# Mutating a helical minibinder against a PilX N-terminal domain protein

The target is a type 4 fimbrial biogenesis protein, annotated as containing a PilX N-terminal domain, from a Deltaproteobacteria bacterium.

Target sequence: MTAIGLLSIVLLGTAVGADRATRFTEYSKTAATALTLVQDESEQLMAAAAGSAALAAGAHGDASNPITSTGAAGGTYTRTWTVTSNSPTAGLLSINVQVAWNLYGSDYNVNQVVIRCTSAC

The starting design is a 65-residue minibinder: DEETIFEIILEIQQIILSIRQLYRLGYRVRRGEISPEEVREASRQIISDIRKHIEELIKALKELA

Predicted structure:
């Protein structure tokens, strides 16, 4: 009984430790994916033509939300962005790109503020 | 706490992204794509966003201590 009991406690401790390592791996994977999605949208918005609908003042989102790590439909990430015209000063657009997701029952998001000229710059 | 540690990691990564925006802004100045006055205002906004993330990072670190 004592040897089997000790082994059981060690195995349970090892299983808990492995589960926590797995959870940290998923945290890291989802964070990396979310940051990539934020950067991808930011680059697209920086390169967008002046007068593009995606640069109109107000709230925007991917048509395919929730998206995958590649931006396709059927994923778990919600990518949105908000355009503020004439911010921080006249002639500039301030864009806040956000990706939100749920992991292990908790909501997470990352945001990136990018600033570009209202017209081509 | 697992969630607090994750929040710290996210704040650090958002600071890194904002620093990349400052570097990108400097590149655009060298290409002549943006005026010095527009650069000054844009960099002030980016630095302000960095300061907000640093404050949240410090708050989260205090929760661990």
């Amino acid at each position: 009984m004592t040897a089997i009991g000790l082994l059981s406690i060690v195995l349970l401790g090892t299983a808990v430790g492995a589960d926590r390592a797995t959870r940290f791996t998923e945290y890291s994977k989802t964070a990396a994916t979310a940051l990539t999605l934020v950067q991808d949208e930011s680059e697209q918005l920086m390169a967008a033509a002046a007068g593009s609908a995606a640069l109109a003042a107000g709230a925007h989102g991917d048509a395919s939300n929730p998206i995958t790590s590649t931006g396709a439909a059927g994923g778990t990430y919600t990518r949105t962005w908000t355009v503020t015209s004439n911010s921080p000063t006249a002639g500039l657009l301030s864009i806040n790109v956000q990706v939100a997701w749920n992991l292990y029952g908790s909501d997470y998001n990352v945001n990136q503020v990018v600033i570009r000229c209202t017209s081509a710059c | 706490d697992e969630e607090t540690i994750f929040e710290i990691i996210l704040e650090i990564q958002q600071i890194i992204l904002s620093i990349r925006q400052l570097y990108r802004l400097g590149y655009r100045v060298r290409r002549g794509e943006i005026s010095p006055e527009e650069v000054r205002e844009a960099s002030r906004q980016i630095i302000s966003d960095i300061r907000k993330h640093i404050e949240e990072l410090i708050k989260a670190l205090k929760e661990l201590a």

The site spans a helical stretch of the target, from R23 to M46, the neighboring strands, which include W101 and S106 to I115, and a loop around P88. Binder helix 1 runs along the target's helical stretch and strands, while binder helix 2 lies near the loop and the target's I115. All structures and binding effects described here are computed, not measured.

## 1. F6V

The binder bearing F6V is predicted to engage the target less tightly than the starting design does. In helix 1, the binder's F6 rests against the target's Y27, A31, W101 and Y108, a largely aromatic patch. The mutant cannot be placed reliably on the target, so its contacts are unknown. Valine is probably too short to fill the space the ring occupies.

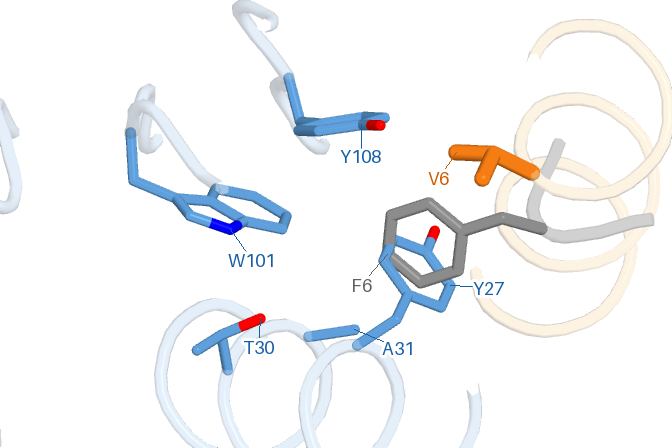
F6V beside target residues Y27, A31, W101 and Y108, with the old side chain in gray, the new one in orange and the target's residues in blue. Dashes in these pictures mark polar contacts in a single prediction; the text goes by what most predictions agree on, which may be fewer bonds.

## 2. E2A

Under E2A, predicted binding is worse. At the start of helix 1, the binder's E2 forms salt bridges with the target's R20 and R23 and leans on its Y27. No dependable bound structure emerges for the mutant, but alanine has neither the charge nor the reach to pair with those arginines, which likely accounts for the loss.

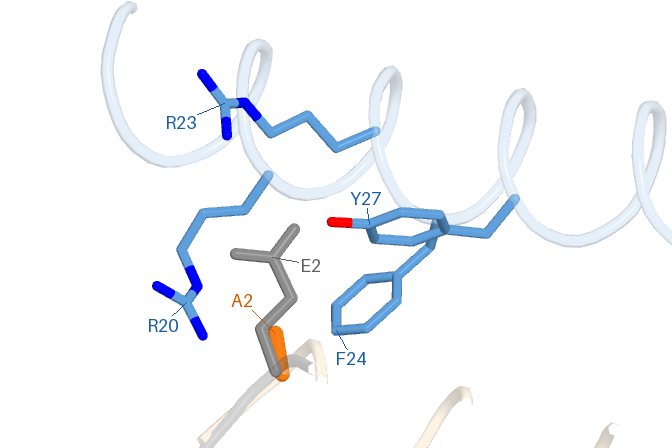
E2A with the target's R20, R23, F24 and Y27.

## 3. E3L

The E3L variant loses affinity in the prediction. The binder's E3, also in helix 1, hydrogen-bonds to the target's S106. Leucine is similar in size but has no polar group to offer the serine. Losing that bond is a plausible cause, although the mutant's position on the target is uncertain.

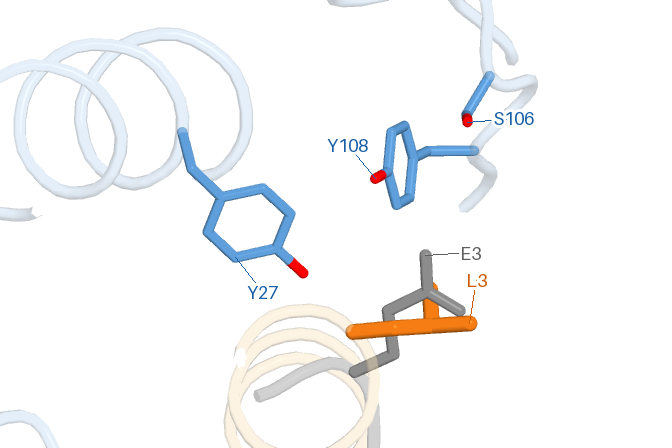
E3L with the target's Y27, S106 and Y108.

## 4. Q21L

Introduced into the binder, Q21L compromises the computed affinity. The binder's Q21, further along helix 1, sits against the target's V114, which might seem a natural partner for leucine. The mutant yields no trustworthy binding geometry, however, and the original contact does not explain the result.

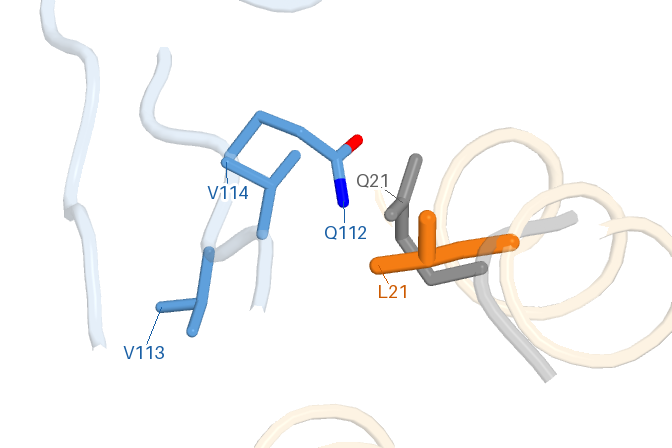
Q21L with the target's Q112, V113 and V114.

## 5. E3I

Our model estimates that E3I diminishes binding, and it again leaves the binder's placement unresolved. Like leucine, isoleucine cannot replace the hydrogen bond from the binder's E3 to the target's S106. Since differently branched hydrophobes both fare worse, the missing polar group is a likelier cause than shape. The starting design remains the best design so far.

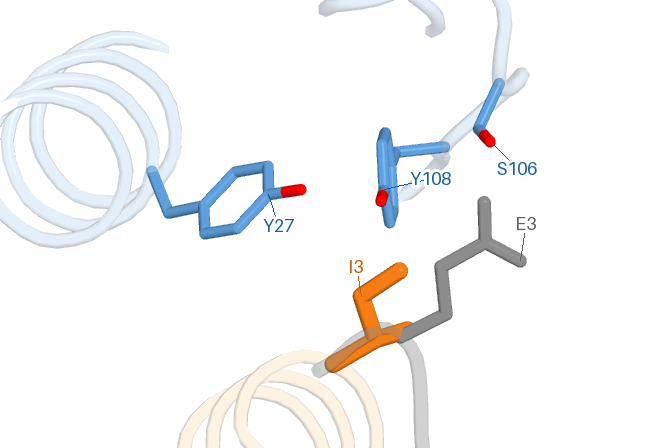
E3I with the target's Y27, S106 and Y108.

## 6. E7R

The binder bearing E7R is predicted to engage the target far more tightly than the best design so far. The binder's E7, in helix 1, has no lasting contact with the target. Arginine reaches across to hydrogen-bond with the backbone of the target's D107 and lies against its Y108. The flat guanidinium group suits both roles, as a hydrogen-bond donor and as a partner for an aromatic ring. E7R is carried forward.

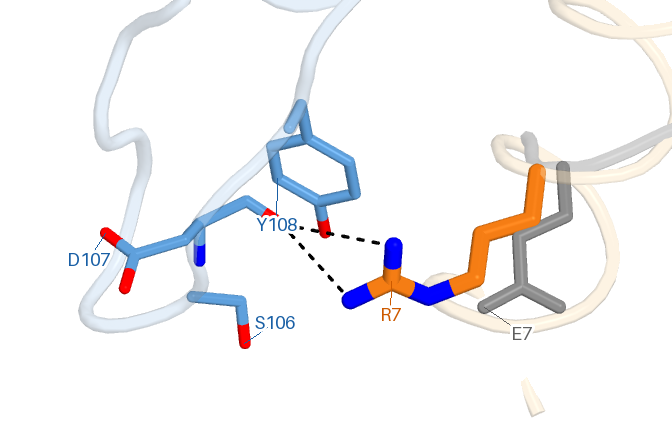
E7R with the target's S106, D107 and Y108.

## 7. F6V with R7 in place

Under F6V, now added to the design carrying R7, predicted binding is much worse. The mutation again removes the binder's ring from the target's Y27, A31, W101 and Y108, and again no reliable complex results. The neighboring arginine evidently cannot compensate, which suggests that F6 is an anchor for this end of helix 1.

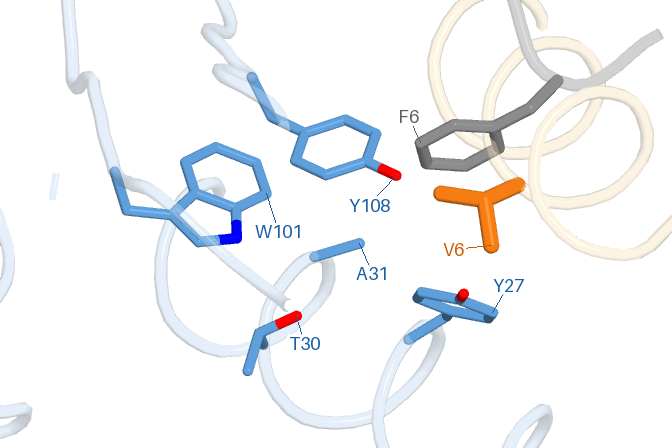
F6V with the target's Y27, T30, A31, W101 and Y108.

## 8. R28M

The R28M variant gains a great deal of predicted affinity. The binder's R28, late in helix 1, only grazes the target's M46, I115 and C121, and methionine makes similarly faint contact with M46 and I115. These contacts hardly explain so large a gain.

Nearby, though, the binder's R24 now settles against the target's M46, and the binder's I46 against the target's I115. Removing a charge from this nonpolar neighborhood may let the surfaces close together. R28M joins E7R in the best design so far.

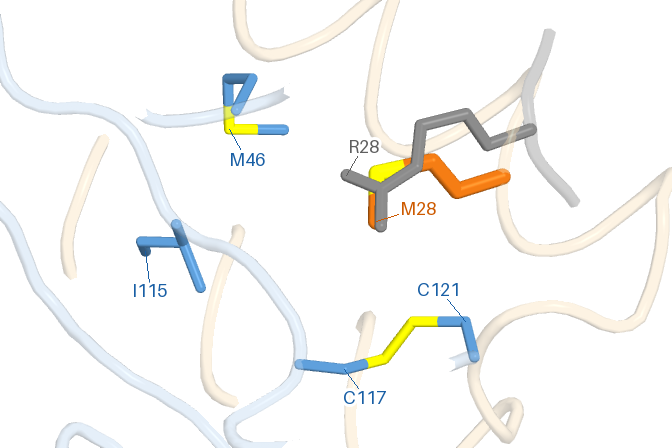
R28M with the target's M46, I115, C117 and C121.

## 9. Q45M and I46L

Introduced together into helix 2, Q45M and I46L improve the computed affinity. The binder's Q45 hydrogen-bonds to the target's S94 and touches its I115. Methionine gives up the hydrogen bond but spreads over the target's S87, P88, S94 and I115. At binder position 46, leucine keeps the contact with the target's I115 and extends to its V113. Elsewhere, the binder's L17 loses touch with the target's L35.

Broader nonpolar coverage probably outweighs these losses, but neither mutation is tested alone, so the credit cannot be divided. Both are carried forward.

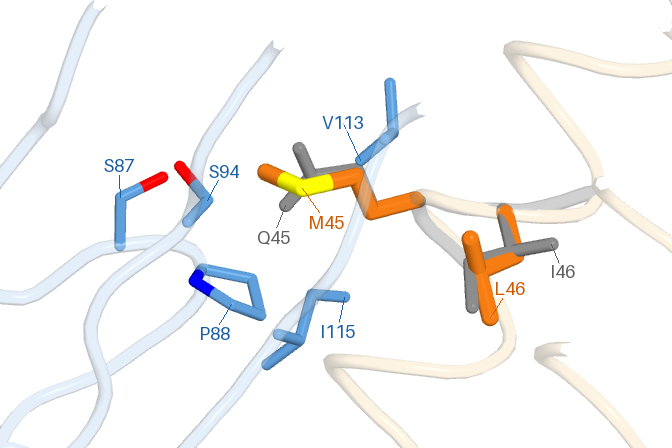
Q45M and I46L with the target's S87, P88, S94, V113 and I115.

## 10. Q14R

Our model estimates that Q14R diminishes binding. Midway along helix 1, the binder's Q14 rests on the target's V110 and hydrogen-bonds to the backbone of N111. Arginine instead bonds to the target's N111 and to both the backbone and side chain of N109, leaving V110 behind.

The binder's Q21 picks up the target's Q112, but the binder's L10 loses contact with the target's A31 and V110. The new hydrogen bonds appear not to make up for the looser nonpolar packing.

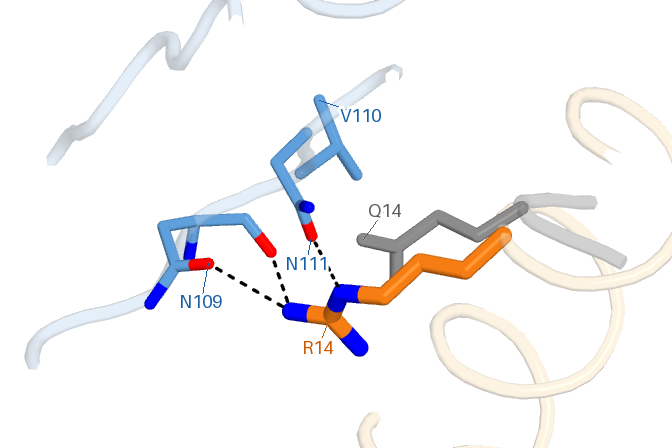
Q14R with the target's N109, V110 and N111.

## 11. R20K

The binder bearing R20K is predicted to engage the target about as tightly as the best design so far. In the starting design, the binder's R20 in helix 1 hydrogen-bonds to the target's Q39, but by this stage it only brushes that residue. Lysine does the same and keeps the charge, so little changes. The mutation is not kept.

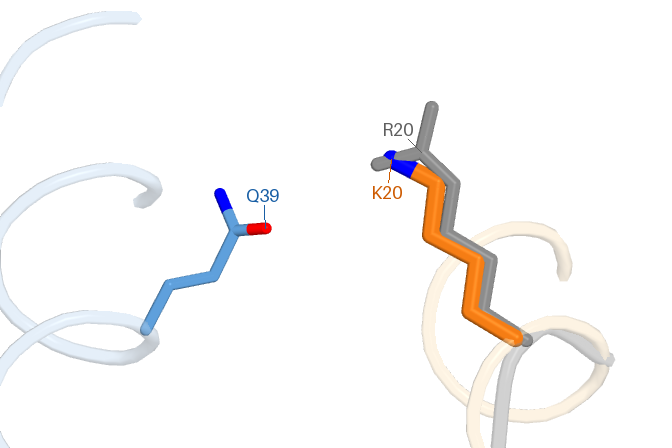
R20K with the target's Q39.

## 12. Q14R and E38Q

Under Q14R and E38Q together, predicted binding is worse. The binder's R14 again trades contact with the target's V110 for hydrogen bonds to N109 and N111, and the binder's L10 again leaves the target's A31. In helix 2, the binder's E38 touches the target's L92. Glutamine keeps that contact, adds the target's T89 and hydrogen-bonds to the backbone of A90.

Q14R is unfavorable by itself and could account for the result. E38Q does not rescue it, but its own effect is unknown.

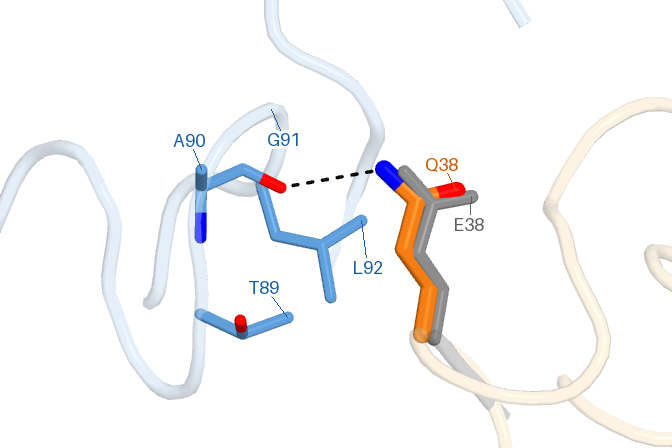
E38Q with the target's T89, A90, G91 and L92.

## 13. E38Q and A42L

The variant with E38Q and A42L loses a great deal of predicted affinity. The binder's Q38 makes the same loop contacts as in the previous mutant. One turn along helix 2, the binder's A42 touches the target's I115, and leucine reaches its P88 and L92 as well.

Helix 1, however, loses packing: the binder's L10 leaves the target's A31 and V110, and the binder's Q21 leaves the target's V114. The bulkier leucine may act as a wedge that shifts the whole binder, although the pair does not isolate either mutation.

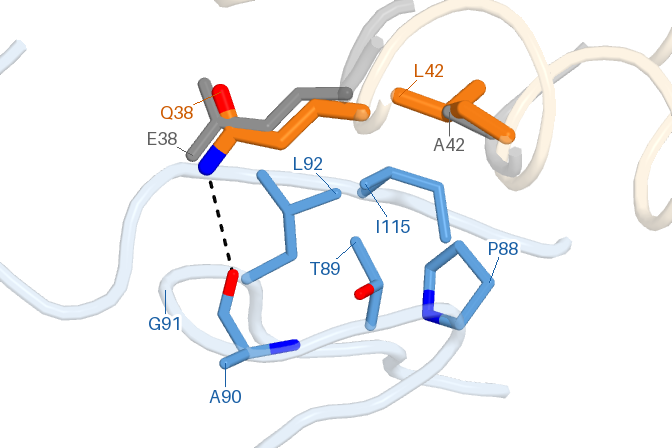
E38Q and A42L with the target's P88, T89, A90, L92 and I115.

## 14. R24Q

Introduced into helix 1, R24Q compromises the computed affinity. The binder's R24 forms a salt bridge with the target's E43 and lies against its M46. Glutamine retains the M46 contact but, being neutral, cannot form the salt bridge. The binder's L17 regains the target's L35, apparently too little to offset the lost charge pair.

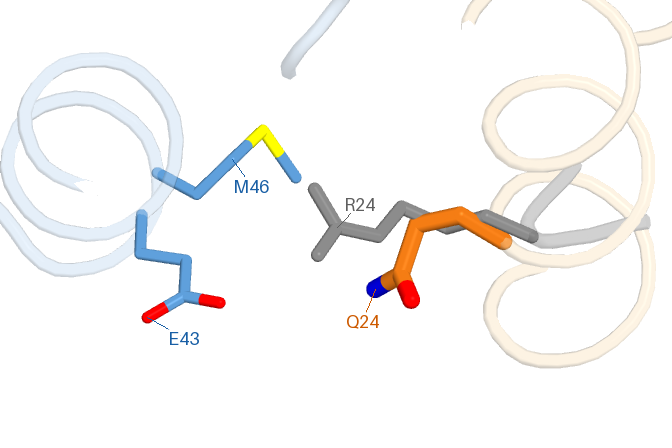
R24Q with the target's E43 and M46.

## 15. Q21S

Our model estimates that Q21S leaves binding about the same. Serine at this binder position gives up glutamine's contact with the target's V114 but hydrogen-bonds to the backbone of V113, and the binder's L17 returns to the target's L35. The exchange seems roughly even. Taken with Q21L, tested on the starting design, it suggests that polarity matters more than size beside this strand. The best design so far keeps Q21.

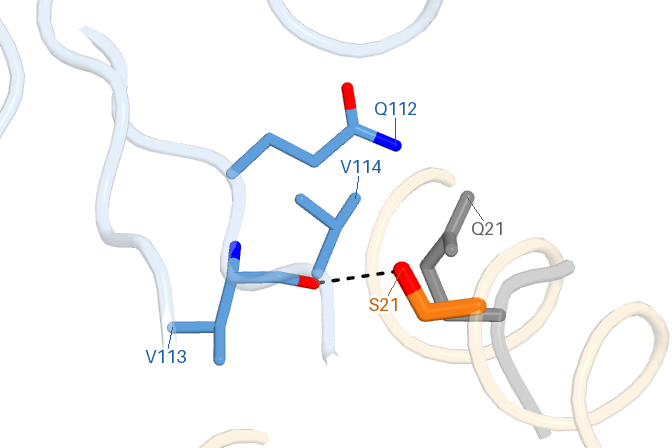
Q21S with the target's Q112, V113 and V114.

## 16. R7K

The binder bearing R7K is predicted to engage the target less tightly than the best design so far. Lysine holds neither arginine's hydrogen bond to the backbone of the target's D107 nor its contact with Y108. The binder's E2 also loses a hydrogen bond to the target's Y27, and the binder's L10 slips off the target's V110. Positive charge alone is apparently not enough, and arginine's reach and flat end group probably explain its advantage over both lysine and glutamate.

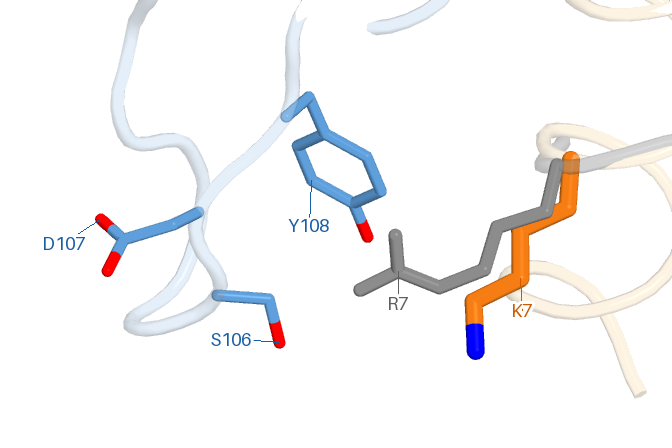
R7K with the target's S106, D107 and Y108.

## 17. E2A with R7, M28, M45 and L46 in place

Under E2A, predicted binding is worse in this background too. Here the binder's E2 forms a salt bridge with the target's R23 and both hydrogen-bonds to and rests on its Y27. Alanine keeps only a glancing contact with Y27, and the binder's L10 loses the target's V110. This supports the earlier inference that the glutamate helps secure the start of helix 1.

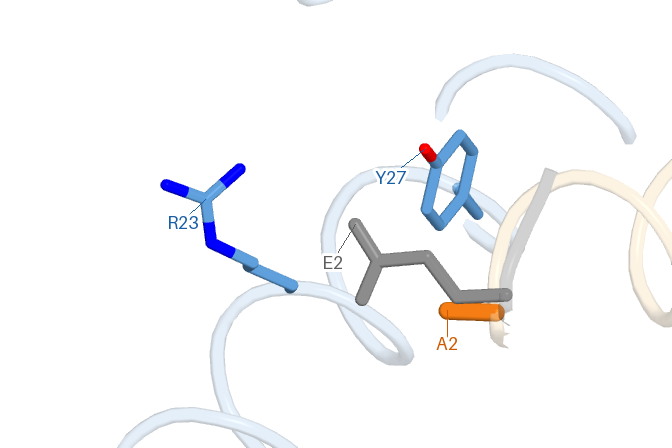
E2A with the target's R23 and Y27.

## The best design and what the target wants

The best design overall is mutant 9, which carries E7R, R28M, Q45M and I46L. It is predicted to bind far better than the starting design, and its modelled interface is well defined.

Final sequence: DEETIFRIILEIQQIILSIRQLYRLGYMVRRGEISPEEVREASRMLISDIRKHIEELIKALKELA

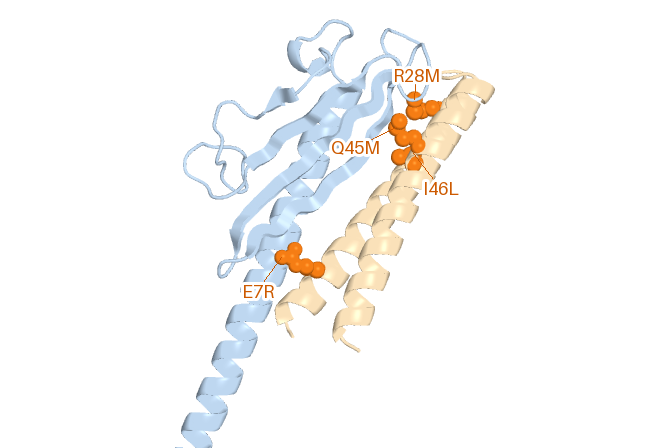
The whole final complex, with the target in pale blue, the binder in pale orange and the side chains that differ from the start as orange spheres.

The predictions favor a binder anchored at the start of helix 1, with F6 on the target's aromatic patch and R7 against the target's Y108 and D107 backbone. Beside them, the binder's E2 suits the target's R23 and Y27, and its E3 suits the target's S106. The binder's L10 is never mutated, but it sheds contacts in several mutants predicted to bind worse, so its packing looks worth protecting.

Further along, the predictions favor glutamine over arginine at binder position 14, a polar residue at 21, and arginine at 24 to pair with the target's E43. Position 20 accepts arginine or lysine. Around the target's M46, V113 and I115, they favor nonpolar side chains: methionine at binder position 28, and M45 with L46 as a pair.

They argue against shrinking the binder's F6, removing the charge of E2 or R24, placing aliphatic residues at 3 or 21, swapping R7 for lysine, or combining Q38 with L42. Local contacts gained at the expense of packing along helix 1 tend to come with weaker predicted binding.